How do you grip a surface where positively charged side chains crowd around hydrophobic patches and exposed backbone? Covering the greasy parts also strips water from their polar neighbours, which then need new partners. That is the problem this site on a flavin reductase from Pseudomonadota poses for a 66-residue helical minibinder. All structures and outcomes here are computed predictions, with no experiments behind them.

The target: MDSQQFRAALGMFATGVTVVTVRSADGELVGLTANSFNSVSLEPPLVLWSLARRAGSMPVFTRGSHYAINILAADQKELAQRFATRDIDRFAGVAWREGAGGAPVLDGAVAVFECANRSRYEEGDHVIFVGEVERCTARPGAQPLIFHGGRYFTELPI

The starting binder: MTKEELIAEIEAVREKLLNMEDSKKFFKEYDESYDRFMKLAGDDEELREAVISAMTYAMFEHWDKN

Structure prediction before any mutation:
Amino acid sequence: MDSQQFRAALGMFATGVTVVTVRSADGELVGLTANSFNSVSLEPPLVLWSLARRAGSMPVFTRGSHYAINILAADQKELAQRFATRDIDRFAGVAWREGAGGAPVLDGAVAVFECANRSRYEEGDHVIFVGEVERCTARPGAQPLIFHGGRYFTELPI
Amino acid sequence: MTKEELIAEIEAVREKLLNMEDSKKFFKEYDESYDRFMKLAGDDEELREAVISAMTYAMFEHWDKN
Repeated sequence: MDSQQFRAALGMFATGVTVVTVRSADGELVGLTANSFNSVSLEPPLVLWSLARRAGSMPVFTRGSHYAINILAADQKELAQRFATRDIDRFAGVAWREGAGGAPVLDGAVAVFECANRSRYEEGDHVIFVGEVERCTARPGAQPLIFHGGRYFTELPI
Repeated sequence: MTKEELIAEIEAVREKLLNMEDSKKFFKEYDESYDRFMKLAGDDEELREAVISAMTYAMFEHWDKN
């Protein structure tokens, strides 16, 4: 199977867009854009996301006690691009607060899941992270940032 | 521009994007190219699929390495 064909098919599954954030052992703030978020369990409250094994942030996410999954709003496309931009201070000028375990939580998200780093599963060229949700918040009425077909959208009632 | 020429240009831009190290240039080129190619593709489903396939591949690769 052609990898381009596979990625094209994956892109047809409309997703939210997240920034996953963590604090390193030396206090550095780390975050990246991902769209691999999904729910896992209600009892205990579990979510998942996956990170490429070659990601430079893999050691920080693997060893971190906690991370936050920030579900981006429709007006946060620029934040999604920022957290996929190399060689900048991704947190400069970004509004955030300290969350569970010191993980930064980004302001303006439609929802946030503050997770204990429960378990990780190596699967091919990615690692699946399972987070146990210690706190979550949602903003009623906020519109989500959606990724589909290689473009960004928000909701439209049908 | 012929359909064959457009497909070749779509693939050339995909390769350019895959090799681009500057993320801000990546996002600019991505958006501009996507808009241009979709306009040229019009209602041709094969061409539209080629655009989506090439651009989506480039974005997922960008996210994976950044």

The binder meets the target mainly through its second and third helices. Each new design is built from, and compared with, the best so far: the working design.

Is complex formation favoured or disfavoured by changing isoleucine 52 and asparagine 66 to glutamine? Favoured, the prediction says. On the third helix, Gln52 rests against target Gly149 as isoleucine did. At the binder's tip, Gln66 leaves target Arg86 and hydrogen-bonds to target Arg90 through its side chain, where asparagine used its backbone. Extra reach may help, but either change could be responsible. Both enter the working design.

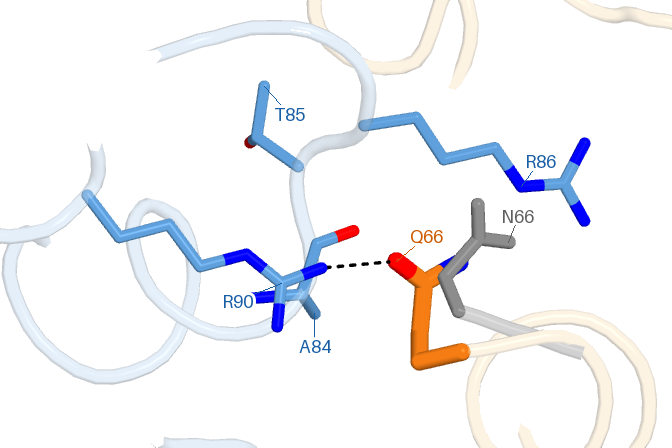
Asparagine 66 (gray) to glutamine (orange), with target Ala84, Thr85, Arg86 and Arg90 in blue. Only one of the repeated predictions is pictured each time, with dashes for its possible hydrogen bonds; the description keeps to bonds found in a majority of the models.

Is this binder improved by changing aspartate 31 to asparagine? It appears not; predicted binding worsens. Asp31, on the second helix, forms a salt bridge with target Lys77. Asparagine is similar in shape but neutral, and only grazes target Gln81, suggesting that the charge matters.

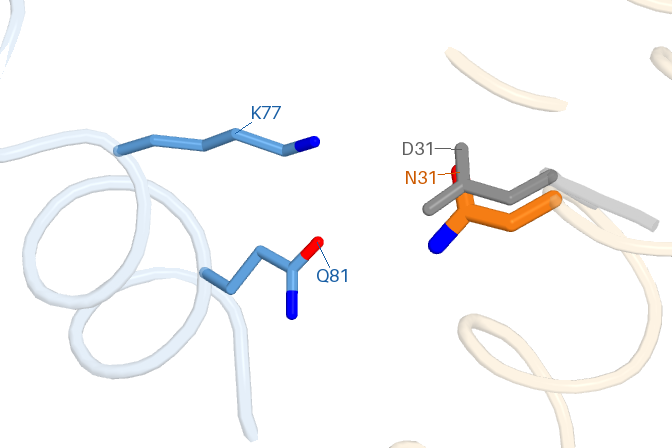
Aspartate 31 to asparagine, with target Lys77 and Gln81.

Would changing aspartate 64 to valine and lysine 65 to isoleucine make the binder better? Probably not; it looks far worse in the model. Late in the third helix, Asp64 pairs with target Arg7, hydrogen-bonds to target His126 and touches target Ala52. Valine makes only glancing contact. Position 65 lies against target Arg86 either way, so the missing acid is the likelier cause.

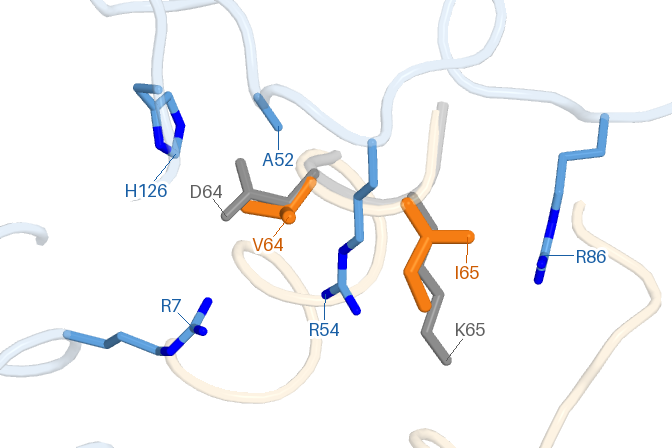
Aspartate 64 to valine and lysine 65 to isoleucine, with target Arg7, Arg86 and His126.

Is glutamate 61 to aspartate an upgrade? No, a predicted downgrade. From the third helix, Glu61 bridges target Arg7 and Arg54. Aspartate keeps the charge but is a carbon shorter, and reaches only Arg7.

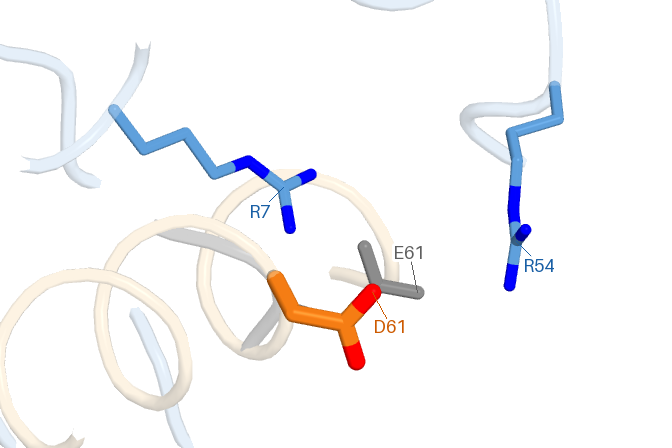
Glutamate 61 to aspartate, with target Arg7 and Arg54.

Is complex formation favoured or disfavoured by changing serine 53 to alanine and alanine 58 to valine? Favoured, in the model. Ala53 trades a hydrogen bond to target Gln4 for simple packing, while position 58 has no lasting target contact either way. Elsewhere, binder Ser23, Lys24 and Tyr57 gain contacts with target Arg86, Ile88 and Arg7, respectively. Perhaps the helices settle differently. Both changes are kept.

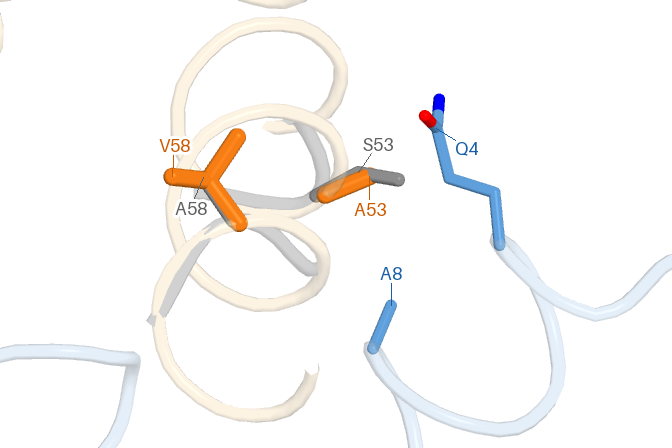
Serine 53 to alanine and alanine 58 to valine, with target Gln4 and Ala8.

Is the binder improved by changing aspartate 31 and glutamate 61 to asparagine? It appears not; predicted binding worsens sharply. Asn31 finds a hydrogen bond to target Gln81, but the salt bridges to target Lys77, Arg7 and Arg54 disappear. Neutral amides seem poor substitutes opposite these positive charges.

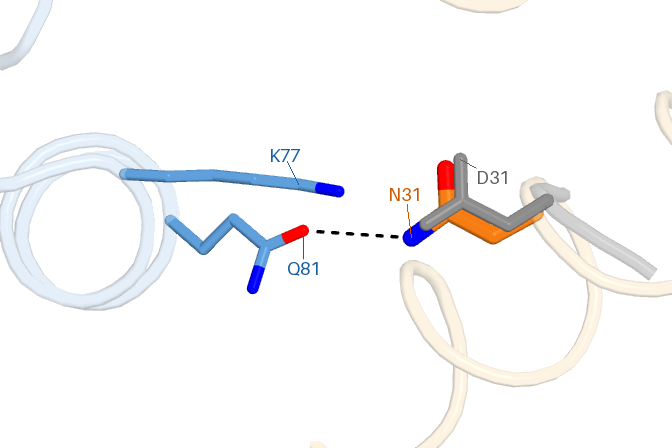
Aspartate 31 to asparagine, with target Lys77 and Gln81.

Would changing methionine 20 to glutamine and glutamine 66 to serine help? Probably not; the prediction looks unchanged. The backbones of these loop residues gain hydrogen bonds, Gln20 to target Arg86 and Ser66 to target Arg90. Meanwhile, binder Ser23 and Lys24 lose packing, and Asp64 lets go of target His126. Gains and losses may cancel, and the working design stands.

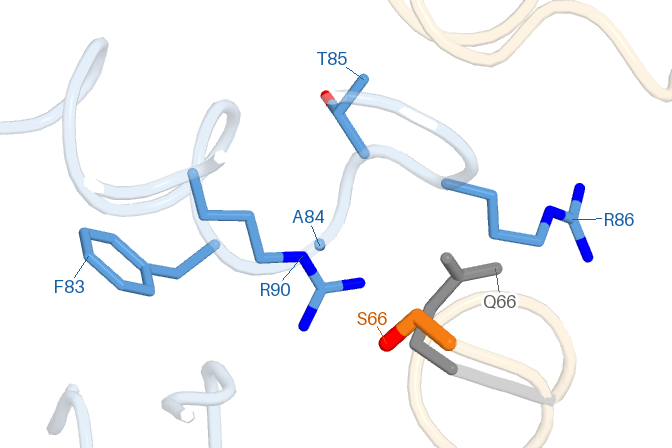
Glutamine 66 to serine, with target Ala84, Arg86 and Arg90.

Is tyrosine 30 to leucine, with aspartate 31 to phenylalanine, an upgrade? No, a computed downgrade. Tyr30 hydrogen-bonds to the backbone of target Gly150, which leucine's side chain cannot do. Phe31 settles against target Arg151 and Tyr152 but gives up the salt bridge to target Lys77. The new packing apparently fails to repay the polar losses.

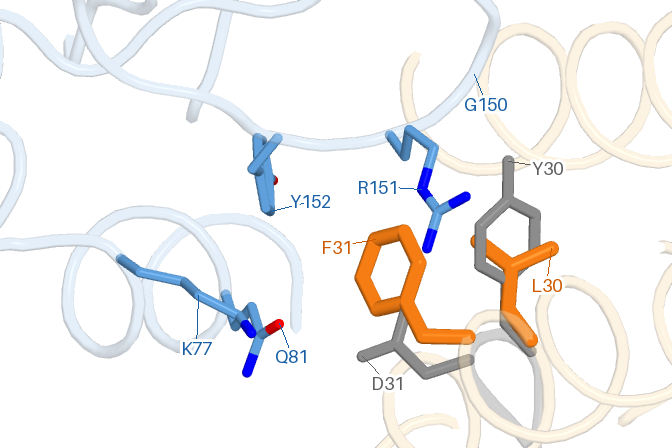
Tyrosine 30 to leucine and aspartate 31 to phenylalanine, with target Lys77, Gly150, Arg151 and Tyr152.

Is complex formation favoured or disfavoured by changing glutamate 49 to glutamine? Neither; it is predicted to be about the same. Neither residue holds on to the target from this third-helix position, so there is no salt bridge across the interface to lose. The change is not kept.

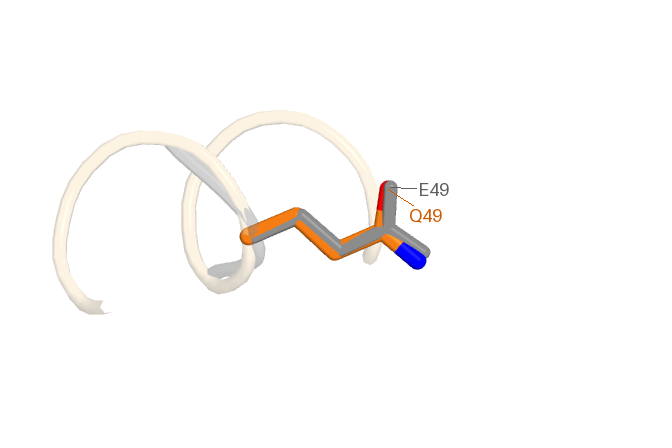
Glutamate 49 to glutamine, with no target residue near enough to draw.

Is the binder improved by changing methionine 59 to glutamate and aspartate 64 to serine? It appears not; modelled binding is far worse. Met59 had rested against target Phe147, and Asp64 had paired with target Arg7. The new binder cannot be placed reliably, so its contacts are unknown. Putting a charge against an aromatic ring and removing an arginine's partner could each be costly.

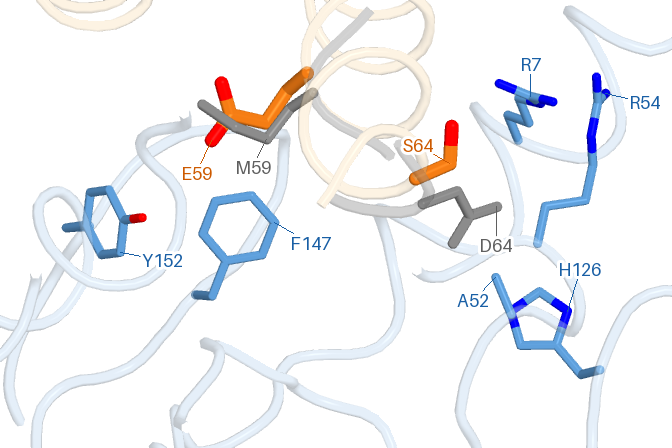
Methionine 59 to glutamate and aspartate 64 to serine, with target Arg7, His126 and Phe147.

Would changing tyrosine 34 to isoleucine and alanine 53 to tyrosine make the binder better? Probably not; the prediction looks much worse. Ile34 still touches target Gly150 and Arg151 but loses tyrosine's hydrogen bond to the backbone of target Gly149. Tyr53 meets target Ala8 instead of Gln4, and binder Asp35 loses its salt bridge with target Arg151. The lost hydrogen bond or the added bulk could be to blame.

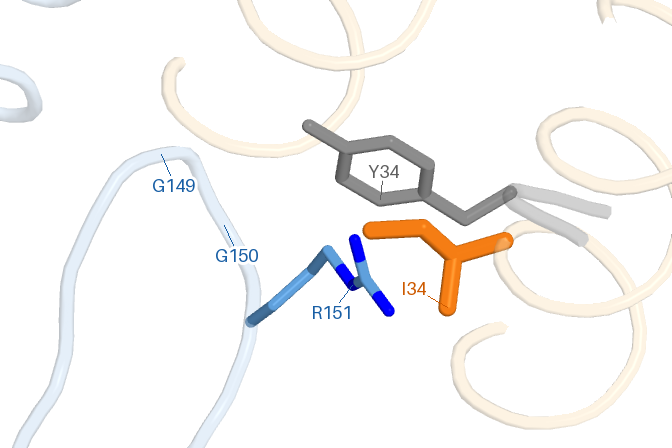
Tyrosine 34 to isoleucine, with target Gly149, Gly150 and Arg151.

Is phenylalanine 27 to serine an upgrade? Yes, a predicted upgrade. On the second helix, Phe27 covers target Gln81 and Ala84, while serine touches only Gln81. Binder His62 now packs against target Ala84, and Gln66 gains a backbone-to-backbone hydrogen bond with target Gly56, although Asp64 loses its bond to target His126. Removing the ring may let the binder's tail sit closer. Ser27 joins the working design.

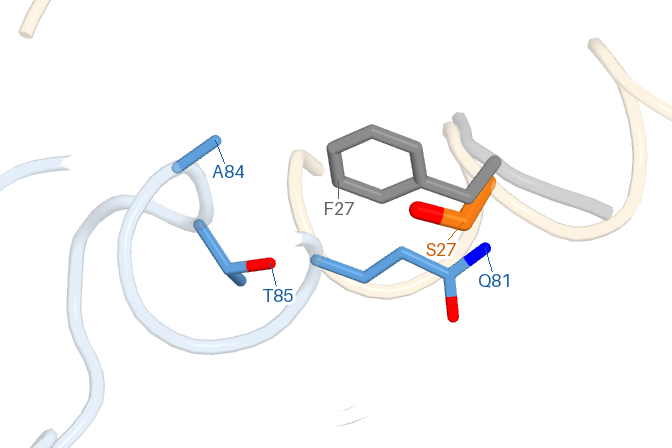
Phenylalanine 27 to serine, with target Gln81, Ala84 and Thr85.

Is complex formation favoured or disfavoured by changing lysine 24 to methionine and glutamate 61 to arginine? Strongly disfavoured, by prediction. Met24 keeps contact with target Ile88 but leaves target Thr85. The bigger problem is probably Arg61, which abandons glutamate's salt bridges and puts a positive charge beside target Arg54.

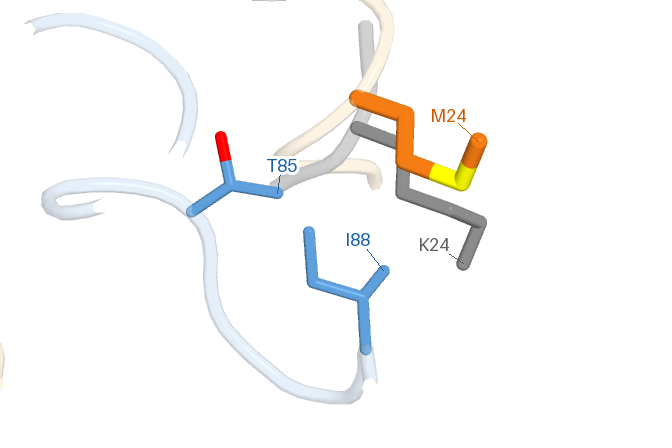
Lysine 24 to methionine, with target Thr85 and Ile88.

Is the binder improved by changing glutamate 61 to tyrosine? It appears not; computed binding falls steeply. The bulky, neutral ring merely brushes target Arg7 and Arg54, glutamate's former partners. The disturbance seems to spread along the tail, as binder Gln66 loses hydrogen bonds to target Gly56 and Arg90.

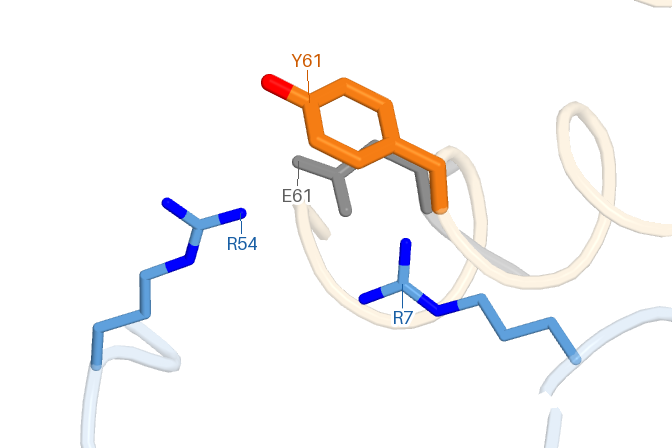
Glutamate 61 to tyrosine, with target Arg7 and Arg54.

Would changing glutamine 66 back to asparagine make the binder better? Probably not; it looks unchanged in the model. Asn66 loses hydrogen bonds to target Thr33 and Gly56, but stays against target Leu32, bonds to target Arg90 and picks up target Ala84. Either amide seems to serve in this setting, and Gln66 stays.

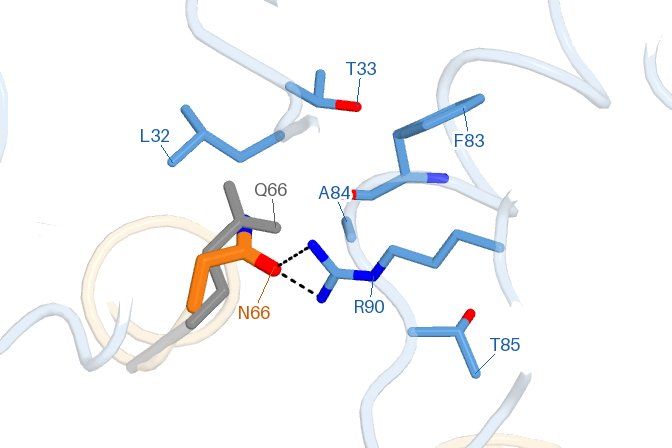
Glutamine 66 to asparagine, with target Leu32, Thr33, Ala84 and Arg90.

Is glutamate 61 to serine an upgrade? No, a modelled downgrade. Short and uncharged, serine forfeits the salt bridges to target Arg7 and Arg54 and scarcely reaches the former. It costs less than tyrosine did, perhaps because it adds no bulk.

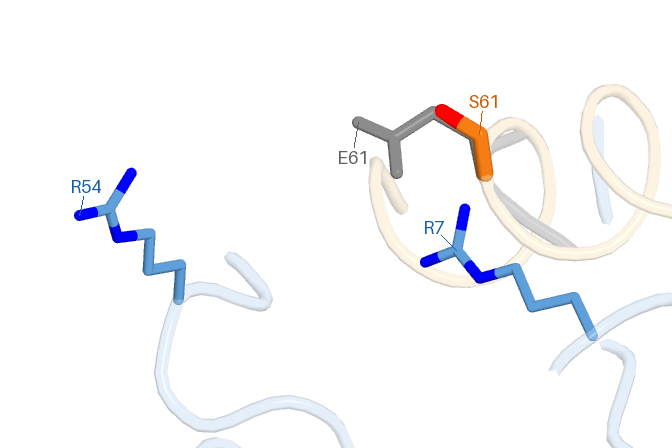
Glutamate 61 to serine, with target Arg7 and Arg54.

Is complex formation favoured or disfavoured by changing methionine 20 to aspartate and tyrosine 57 to phenylalanine? Disfavoured, the prediction says. Tyr57 lies across target Ser3, Gln4 and Arg7, whereas phenylalanine touches only Arg7. Asp20 gains a backbone hydrogen bond to target Arg86, but binder Ser23 loses packing nearby, and binder Arg14 loses its bond to target Gln4. The tyrosine hydroxyl may matter, though this pairing cannot prove it.

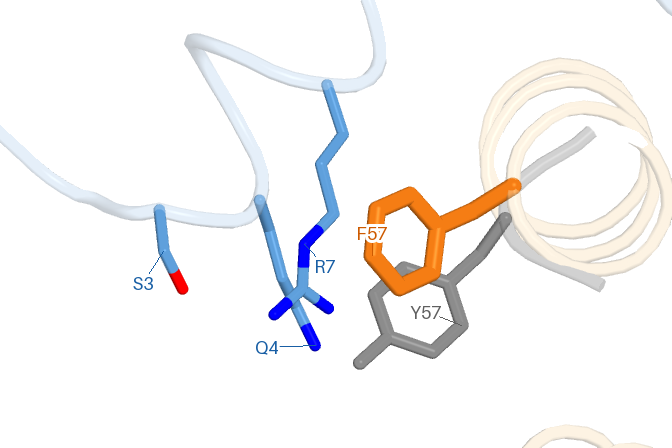
Tyrosine 57 to phenylalanine, with target Ser3, Gln4 and Arg7.

Is the binder improved by changing alanine 54 to leucine and glutamate 61 to aspartate? It appears not; predicted binding weakens. Leu54 leans on target Gln4, which alanine hardly reached, but Asp61 again pairs with target Arg7 and misses Arg54. The added packing does not seem to make up for the shorter acid.

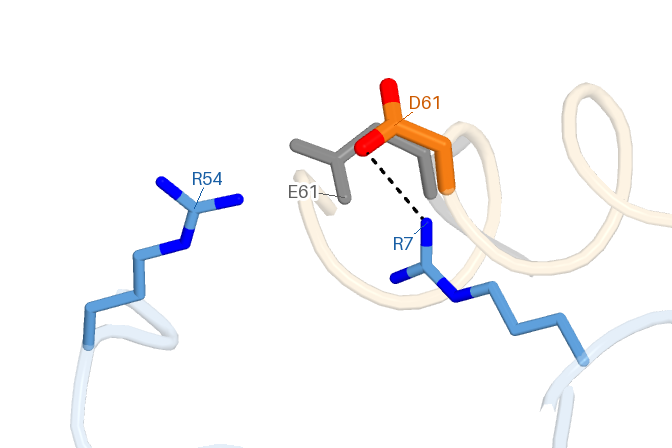
Glutamate 61 to aspartate, with target Arg7 and Arg54.

Would changing glutamine 52 to leucine and alanine 53 to arginine make the binder better? Probably not; the prediction looks worse. Leu52 gains contact with target Met12 but loses the hydrogen bond that Gln52 now makes to the backbone of target Ala8. Arg53 leaves target Gln4 and forms a salt bridge with target Asp2, while binder Arg14 and Thr56 lose hydrogen bonds to target Gln4 and Gly150, respectively. Those losses apparently outweigh the new charge pair.

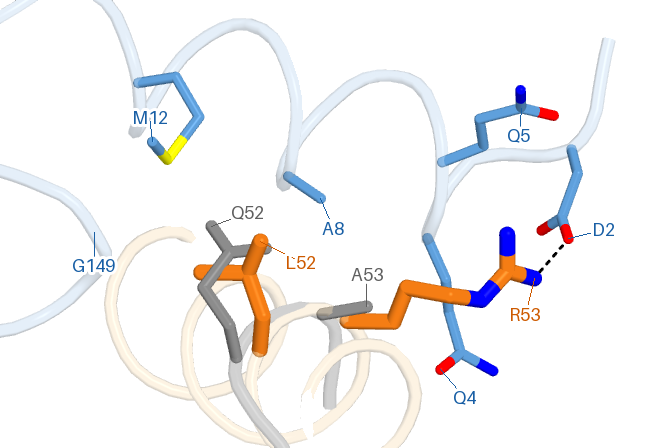
Glutamine 52 to leucine and alanine 53 to arginine, with target Asp2, Gln4, Ala8 and Met12.

The best design overall carries phenylalanine 27 to serine, isoleucine 52 to glutamine, serine 53 to alanine, alanine 58 to valine and asparagine 66 to glutamine. It is predicted to be far better than the start, with a confidently modelled interface.

Its sequence: MTKEELIAEIEAVREKLLNMEDSKKFSKEYDESYDRFMKLAGDDEELREAVQAAMTYVMFEHWDKQ

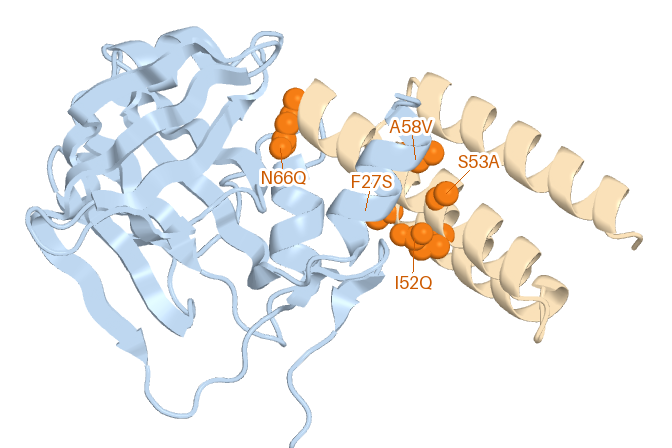
The final complex, with the target pale blue, the binder pale orange and side chains that differ from the start as orange spheres.

So what does this target want? The predictions favour well-placed acids opposite its positive charges. The clearest case is binder Glu61, which has the charge and length to span target Arg7 and Arg54, and outperforms every replacement tried. Binder Asp31 serves target Lys77, and Asp64, altered only alongside other changes, appears important for target Arg7.

Around these, the predictions favour keeping binder Tyr30, Tyr34 and Gln52 to hydrogen-bond with exposed target backbone, and Tyr57 to cover the target's first helix, though that evidence also comes from paired changes. Binder Met59, Phe60 and Trp63 form a hydrophobic cluster on target Phe147, with the two aromatics untested. Small side chains seem to suit binder positions 27 and 53. The things to avoid are shortening, neutralising or reversing the acid at 61, removing those at 31 and 64, probably adding charge at 59, and trading established polar contacts for extra bulk.